The target is a DUF3347 domain-containing protein from Marivirga.

Target sequence: MRIQILTVAVCLTSILFSSCNTQSSEQKSETAVDSEVSVTDDGAQNLKAGTVSKEQLEGMLSAYFNIKNALVDTHAENAKSATNELIKHISDGMHSIQEVAKKIQERETIDQIREDFEVLSQDIYKLIKENPEVEKETVYKQYCPMALDNKGAFWLSNQEEIKNPYFGNKMLKCGKVQEKL

Starting minibinder: DDDVEELKRLFRRLIRKAERIFREFQRLVRNPKKTKPEELEDFLEEVEDFAQAAENFKESLKEHDVDEETIRILKLYIKKLNEIIKELKKAQ

This is the structural model for those sequences.
């Protein structure tokens, strides 16, 4: 271990970087302009503005945050209970969310629930992004690069403070805010 | 069923990812003309995120009384991650 660390450290001389001085000029274009395209009857899950009510989104977010908090506390049964509450708010057309929520109910370990929670987090994030006109509380997209065996994973929170649901107390503060929604 | 043993398993996984980051950095240094600006920006963000996660992990190791040798090794890896961050910022 010691010899390998020293060998790698020697390869970090800054001399090689003097030729990589490039100017970086990026323009981030926010395409927060309109969004909605007319809906067709044969569209699968092509939700448009106004298909998710304020009350429905509030209920879904409240249940989601309860799942997150249960995982922060490493309470598998509380996470399943909060998932039952989420199911009550899901529309029949929200197939992905319904599928992952039912899957969570069948899991035996908290690590399996945390794997599904990442999928659920992606689905809830997508729902929020596709319905930007629906009023809600501030939501923070938070990210830990060590989550799920170092693949990295995000979650959503109504608090800016980092409390990691993938590790709980083992790495409670692992994360950063990536986005305000 | 010891939290210390699980944290040591996480430590070994963290070290392996850090070493992948070190190899990727060496690749970028060897072939700077083949690296797009957005690729460099994405890598810098990845390393910054990982270095911050490693700092948080170090505090967790201390809280759970993991041995000082493991913590010392982690500090050396964090120092190298920070040196990489410094060099990548100069290249921007």
């Amino acid at each position: 271990m010691r010899i390998q660390i020293l060998t790698v450290a020697v390869c970090l001389t800054s001399i090689l970087f003097s030729s990589c001085n490039t100017q970086s000029s990026e323009q981030k274009s926010e395409t927060a302009v309109d969004s909605e395209v007319s809906v067709t009857d044969d569209g699968a899950q092509n939700l448009k503005a106004g298909t998710v009510s304020k009350e429905q989104l509030e209920g879904m977010l409240s249940a989601y945050f309860n799942i997150k908090n249960a995982l922060v506390d490493t309470h598998a049964e509380n996470a399943k209970s909060a998932t039952n509450e989420l199911i009550k708010h899901i529309s029949d057309g929200m197939h992905s969310i319904q599928e992952v929520a039912k899957k969570i109910q069948e899991r035996e370990t908290i690590d399996q629930i945390r794997e599904d929670f990442e999928v659920l987090s992606q689905d809830i994030y997508k729902l929020i992004k596709e319905n930007p006109e629906v009023e809600k509380e501030t939501v923070y997209k938070q990210y830990c690069p060590m989550a799920l065996d170092n693949k990295g994973a995000f979650w959503l929170s109504n608090q800016e403070e980092i409390k990691n649901p993938y590790f709980g107390n083992k790495m409670l503060k692992c994360g950063k805010v990536q986005e305000k929604l | 069923d010891d939290d210390v043993e699980e944290l040591k398993r996480l430590f070994r996984r963290l070290i392996r990812k850090a070493e992948r980051i070190f190899r990727e950095f060496q690749r970028l240094v060897r072939n700077p003309k083949k690296t797009k600006p957005e690729e460099l920006e994405d890598f810098l963000e990845e390393v910054e995120d990982f270095a911050q996660a490693a700092e948080n992990f170090k505090e967790s190791l201390k809280e759970h009384d993991v041995d000082e040798e493991t913590i010392r090794i982690l500090k050396l890896y964090i120092k190298k991650l920070n040196e990489i961050i410094k060099e990548l910022k100069k290249a921007q």

Every structure and every effect on binding described here comes from computation, not from an experiment.

## Position 60

S60H replaces a serine on the binder's second helix that hydrogen-bonds to the backbone of target Lys170. With this substitution, predicted binding weakens, and the starting design remains the reference. The histidine rests against Lys170 and bonds to the backbone of both Lys170 and neighbouring Asn169, but the binder docks differently. The ring may be too bulky for the original fit.

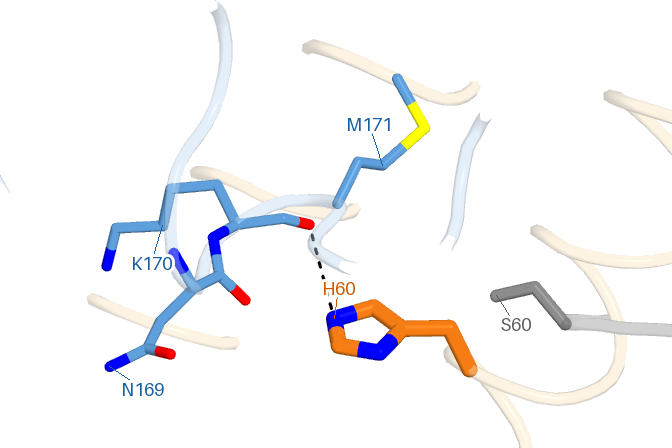
S60H beside target Asn169, Lys170 and Met171, with the old side chain gray, the new one orange and target residues blue. Throughout, dashed lines are the polar contacts of just the one model drawn; the description keeps to bonds found in a majority of the models.

## Position 56

N56V removes a helix 2 asparagine that hydrogen-bonds to the backbone of target Lys173. The variant's predicted interaction gains strength, making it the new reference. Valine nestles against target Lys173 and Cys174 as the pose shifts. A compact nonpolar contact seems worth more here than a hydrogen bond that must compete with water.

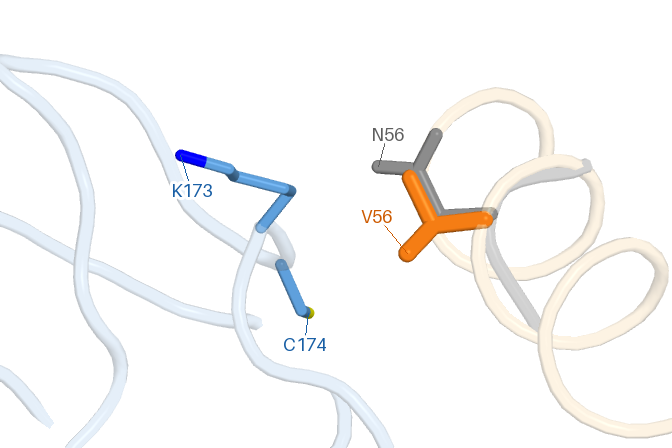
N56V near target Lys173 and Cys174, with the old binder overlaid on the new pose.

## Position 49

D49Q neutralizes a helix 2 aspartate that lies against target Lys176 and forms a salt bridge with it. This variant is predicted to bind more weakly than the reference, so Asp49 stays. The glutamine contacts target Tyr143 instead, in a different pose. Losing the charge pair is the likely cost.

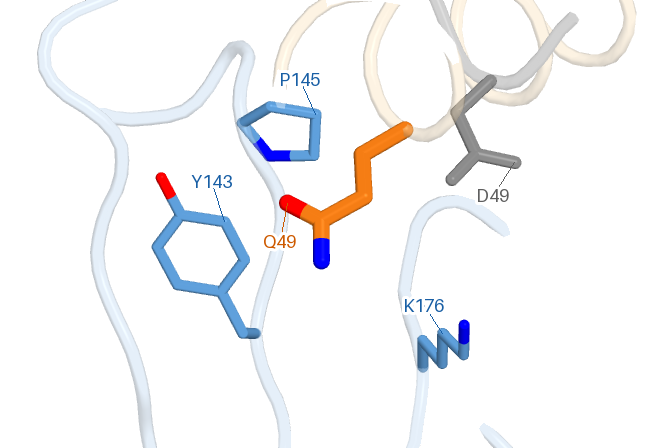
D49Q with target Tyr143, Pro145 and Lys176.

## Positions 10 and 87

L10A shortens a helix 1 leucine resting on target Phe167, while E87R reverses a helix 3 charge that has no lasting target contact. Together they weaken predicted binding and are dropped. Neither new residue holds onto the target, and the pose changes. The lost leucine–phenylalanine packing is the natural suspect, though the two effects cannot be separated.

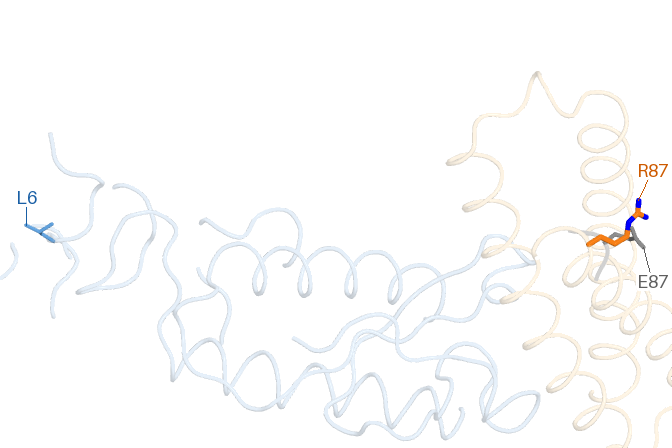
E87R with target Leu6.

## Position 80

K80P puts proline into helix 3, replacing a lysine that leans on target Ala9. The modelled interaction keeps about the same strength, and the reference stands. The contact disappears and the binder sits differently, suggesting that this touch near the target's N-terminus matters little.

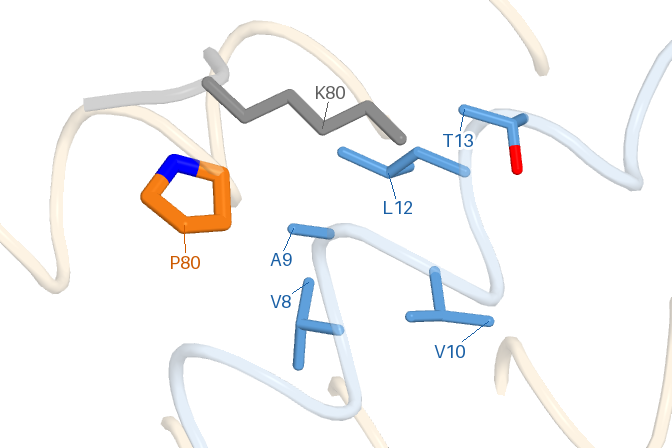
K80P beside target Val8, Ala9, Val10, Leu12 and Thr13.

## Positions 26, 34 and 64

This variant combines Q26E, K34E and H64F. Binder Gln26, on helix 1, grazes target Val10; Lys34 sits in a loop without a regular partner; and His64, on helix 2, just brushes target Asn169. The variant is predicted to bind more strongly than the reference and takes its place, with all three substitutions.

In the shifted pose, neither glutamate engages the target, while Phe64 lies against target Lys170. An aromatic ring can cover the nonpolar stem of a lysine, which may explain the gain, but H64F is never tested alone.

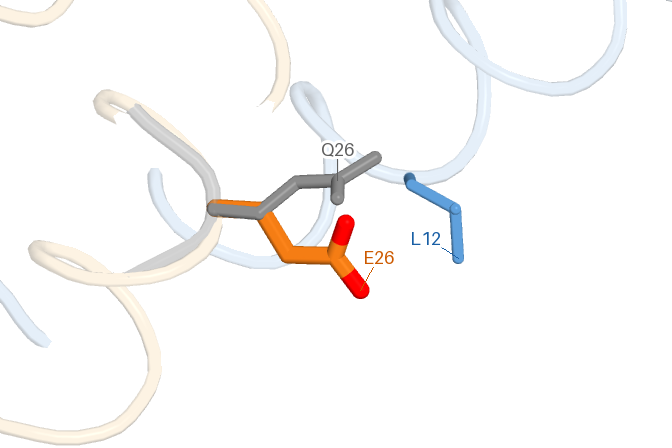
Q26E near target Leu12, with the old binder overlaid on the new pose.

## Position 61

L61M changes a helix 2 leucine that makes no persistent target contact. Predicted binding holds steady, and the leucine is kept. Although the pose shifts, methionine finds no partner either, as one might expect of a conservative swap outside the interface.

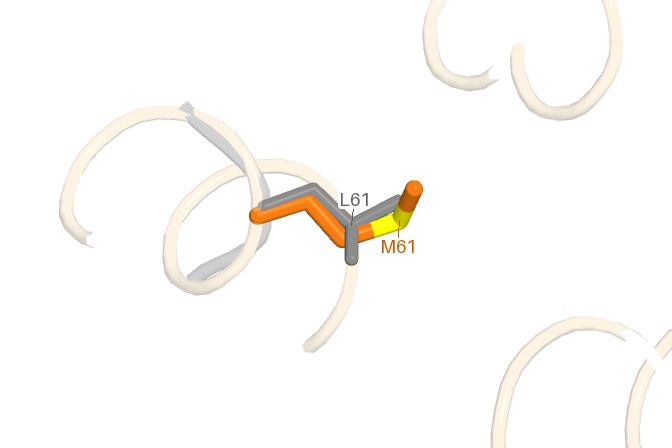
L61M, with the old binder overlaid on the new pose and no target residue near enough to draw.

## Position 37

P37S replaces a helix 2 proline that does not engage the target. The computed interaction matches that of the reference, which is retained. Serine also stays clear. A shift in pose brings binder Leu7 against target Lys170, apparently to no net benefit.

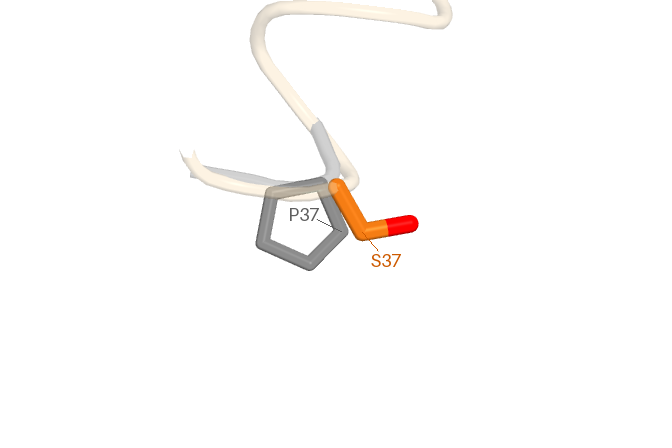
P37S, with the old binder overlaid on the new pose and no target residue within drawing range.

## Positions 25 and 45

F25Y adds a hydroxyl to a helix 1 residue without a stable target contact, and E45K reverses the helix 2 charge paired with target Lys176. The variant is expected to show weaker binding than the reference and is set aside. Neither new side chain finds a partner in the shifted pose. Trading a salt bridge for two like charges probably hurts, although Tyr25 could contribute.

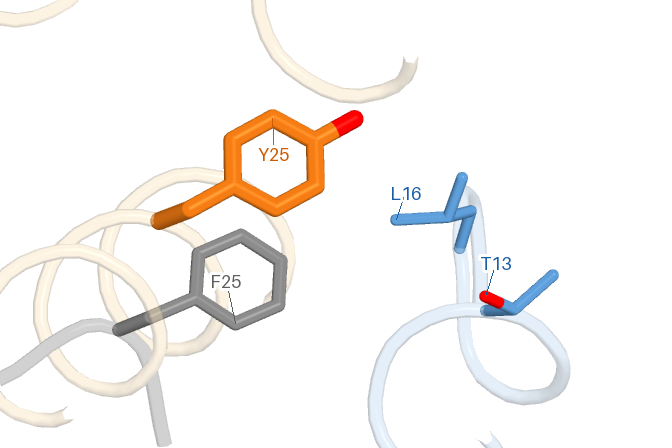
F25Y beside target Thr13 and Leu16.

## Position 14

L14R introduces a charge on helix 1, where leucine sits against target Met146. With arginine here, predicted binding weakens sharply, so the reference is unchanged.

Arg14 still touches Met146 and adds a hydrogen bond to target Asn150. As the pose shifts, however, binder Lys17 loses its hold on Asn150, and binder Phe57 leaves Met146. A long, charged side chain seems to disrupt this nonpolar cluster, costing more than its new bond returns.

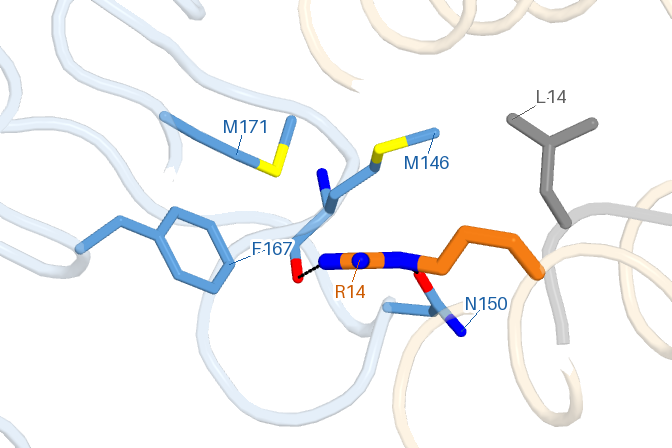
L14R among target Met146, Asn150, Phe167 and Met171.

## Position 52

Q52T shortens a helix 2 glutamine that only skims target Gly175. The predicted interaction keeps its strength, and the substitution is not adopted. The pose shifts and threonine makes no lasting contact, so the original touch was probably incidental.

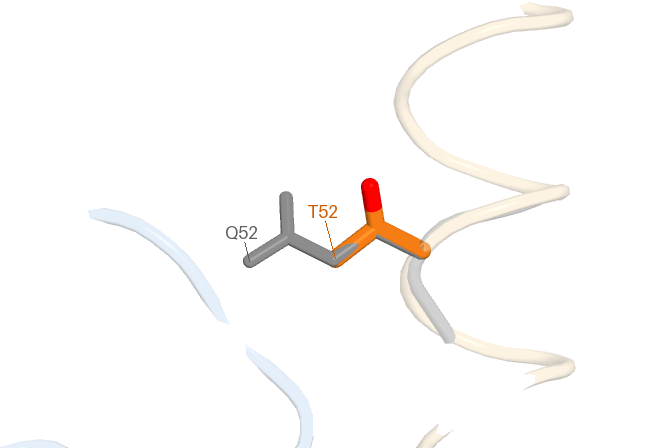
Q52T, with the old binder overlaid on the new pose and no target residue close enough to show.

## Positions 80 and 91

K80A and A91L both fall on helix 3, where Lys80 contacts target Ala9 and Ala91 has no regular partner. Expected binding is on par with the reference, which stays. The pose shifts, and neither new residue engages the target. As with proline at position 80, the Ala9 contact looks dispensable.

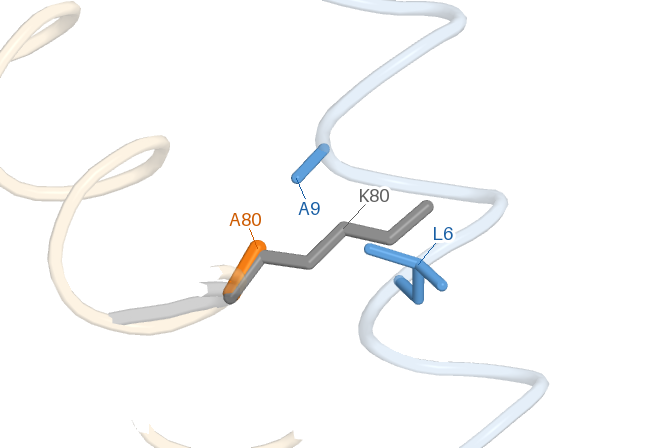
K80A near target Leu6 and Ala9, with the old binder overlaid on the new pose.

## Positions 29, 53 and 76

V29I, A53S and L76M alter one helix each. Of the old residues, only Ala53 consistently meets the target, tucking against Pro145 and Met146. With these substitutions, predicted binding falls steeply, and none is kept.

Ser53 retains both contacts in a shifted pose, while Ile29 and Met76 make none, so the contacts alone do not explain the drop. A hydroxyl may be costly in this nonpolar spot, or the other changes may disturb the binder's own packing.

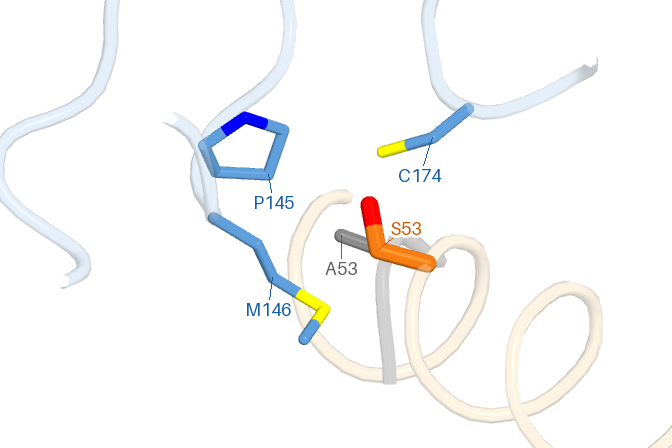
A53S with target Pro145, Met146 and Cys174.

## Positions 6 and 14

E6D shortens a helix 1 glutamate that both rests on and charge-pairs with target Lys170. L14F enlarges the leucine against target Met146. The modelled interaction gains strength over the reference, and both substitutions are carried forward.

Asp6 keeps the salt bridge but not the packing, and Phe14 stays on Met146. The pose shifts so that binder Leu10 also reaches Met146, while binder Arg13 loses a backbone hydrogen bond with target Asn150. Fuller nonpolar cover of the methionine is a plausible reason, consistent with arginine's poor showing at position 14, though neither substitution is isolated.

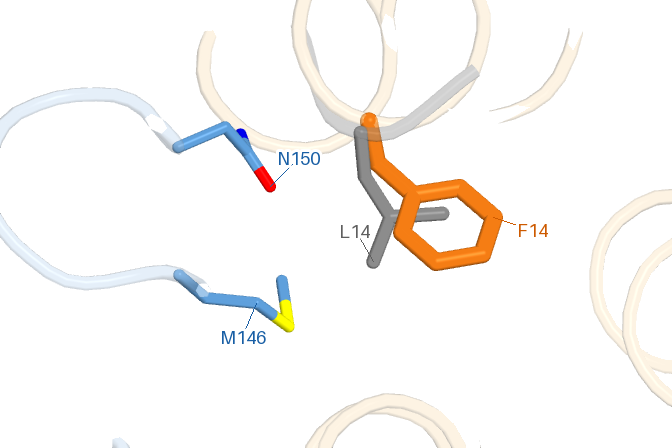
L14F beside target Met146 and Asn150, with the old binder overlaid on the new pose.

## Positions 3, 6 and 45

D3N, D6L and E45R remove three binder acids. Asp3 and Asp6 form salt bridges with target Lys170, which Asp3 also lies against, and Glu45 pairs with target Lys176. The variant is predicted to bind far more weakly than the reference and is discarded. No reliable pose emerges, so its contacts are unknown. Losing charge pairs at both lysines at once is a likely cause.

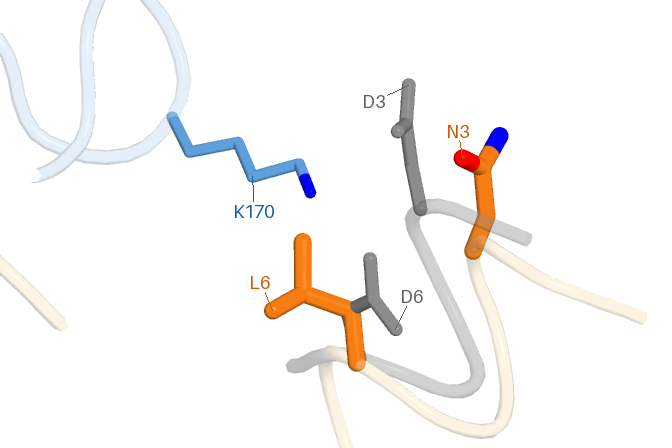
D6L and D3N near target Lys170, with the variant overlaid on the earlier design's pose.

## Positions 30 and 57

R30E reverses a helix 1 charge with no steady partner, and F57L shrinks the helix 2 residue that spans target Met146 and Met171. Predicted binding holds steady, leaving the reference in place.

Glu30 makes no lasting contact, and Leu57 touches only Met171. In the shifted pose, binder Leu10 moves from Met146 to Met171, Arg13 regains its bond with target Asn150, and Phe25 meets target Leu6. Meanwhile, binder Asp3 loses its salt bridge and Lys17 its bond to target Pro145. These gains and losses may roughly cancel.

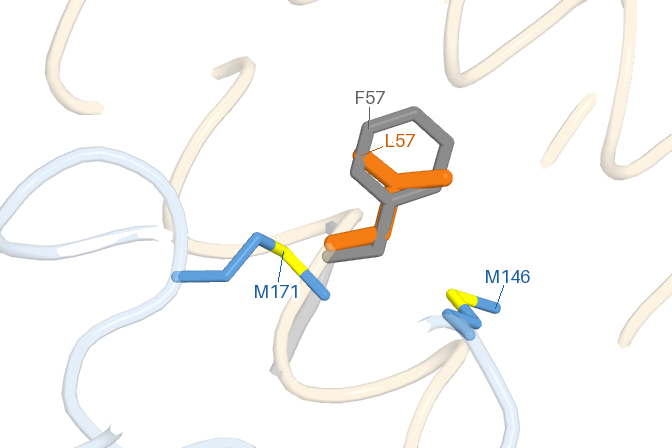
F57L with target Met146 and Met171, the old binder overlaid on the new pose.

## Positions 33, 57 and 62

K33E and K62E reverse charges in a loop and on helix 2, neither in regular contact with the target, while F57L again replaces the ring spanning the two target methionines. The predicted interaction stays about as strong, so the reference is kept. The binder docks differently, with Leu57 on Met171 alone and both glutamates unengaged. Leucine appears tolerable here, at least in these combinations.

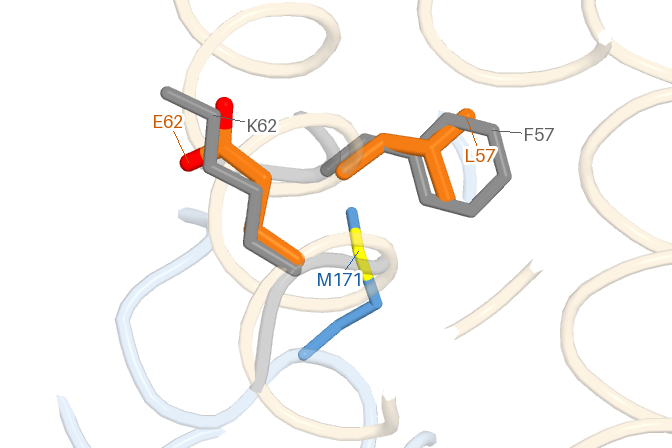
F57L and K62E with target Met171, the old binder overlaid on the new pose.

## What this target wants

The best design carries E6D, L14F, Q26E, K34E, N56V and H64F. It is predicted to bind far better than the starting design, with a confidently modelled interface.

Final sequence: DDDVEDLKRLFRRFIRKAERIFREFERLVRNPKETKPEELEDFLEEVEDFAQAAEVFKESLKEFDVDEETIRILKLYIKKLNEIIKELKKAQ

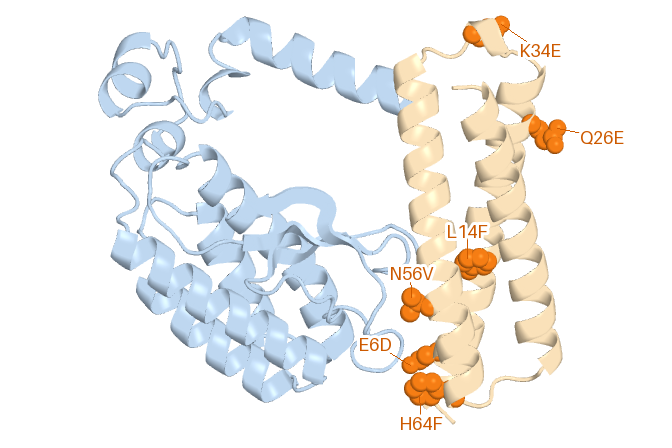
The final complex, with the target pale blue, the binder pale orange and side chains that differ from the start as orange spheres.

The predictions favor nonpolar cover, supplied by helices 1 and 2, over the target loops bearing Pro145, Met146, Phe167 and Met171. Binder Leu10, Phe14, Phe50, Ala53 and Phe57 surround Met146, while Val56 meets target Met171, Lys173 and Cys174. Position 14 suits a large hydrophobic residue, position 56 a compact one, and position 57 seems to accept either phenylalanine or leucine.

Around this patch, they favor complementary charges: binder Asp3 and Asp6 for target Lys170, Glu45 and Asp49 for Lys176 on its strand, and Arg9 and Arg13 for target Asp149. Binder Phe64 rests on Lys170, while Lys17 and Ser60 hydrogen-bond to the backbone of the target's loops.

The models argue against arginine at binder position 14, histidine at 60 and removing the acids that face the lysines. Alanine at 10 and serine at 53 are also suspect, though each is seen only alongside other substitutions. Here, an extra hydrogen bond seems a poor trade when it disturbs the surrounding fit.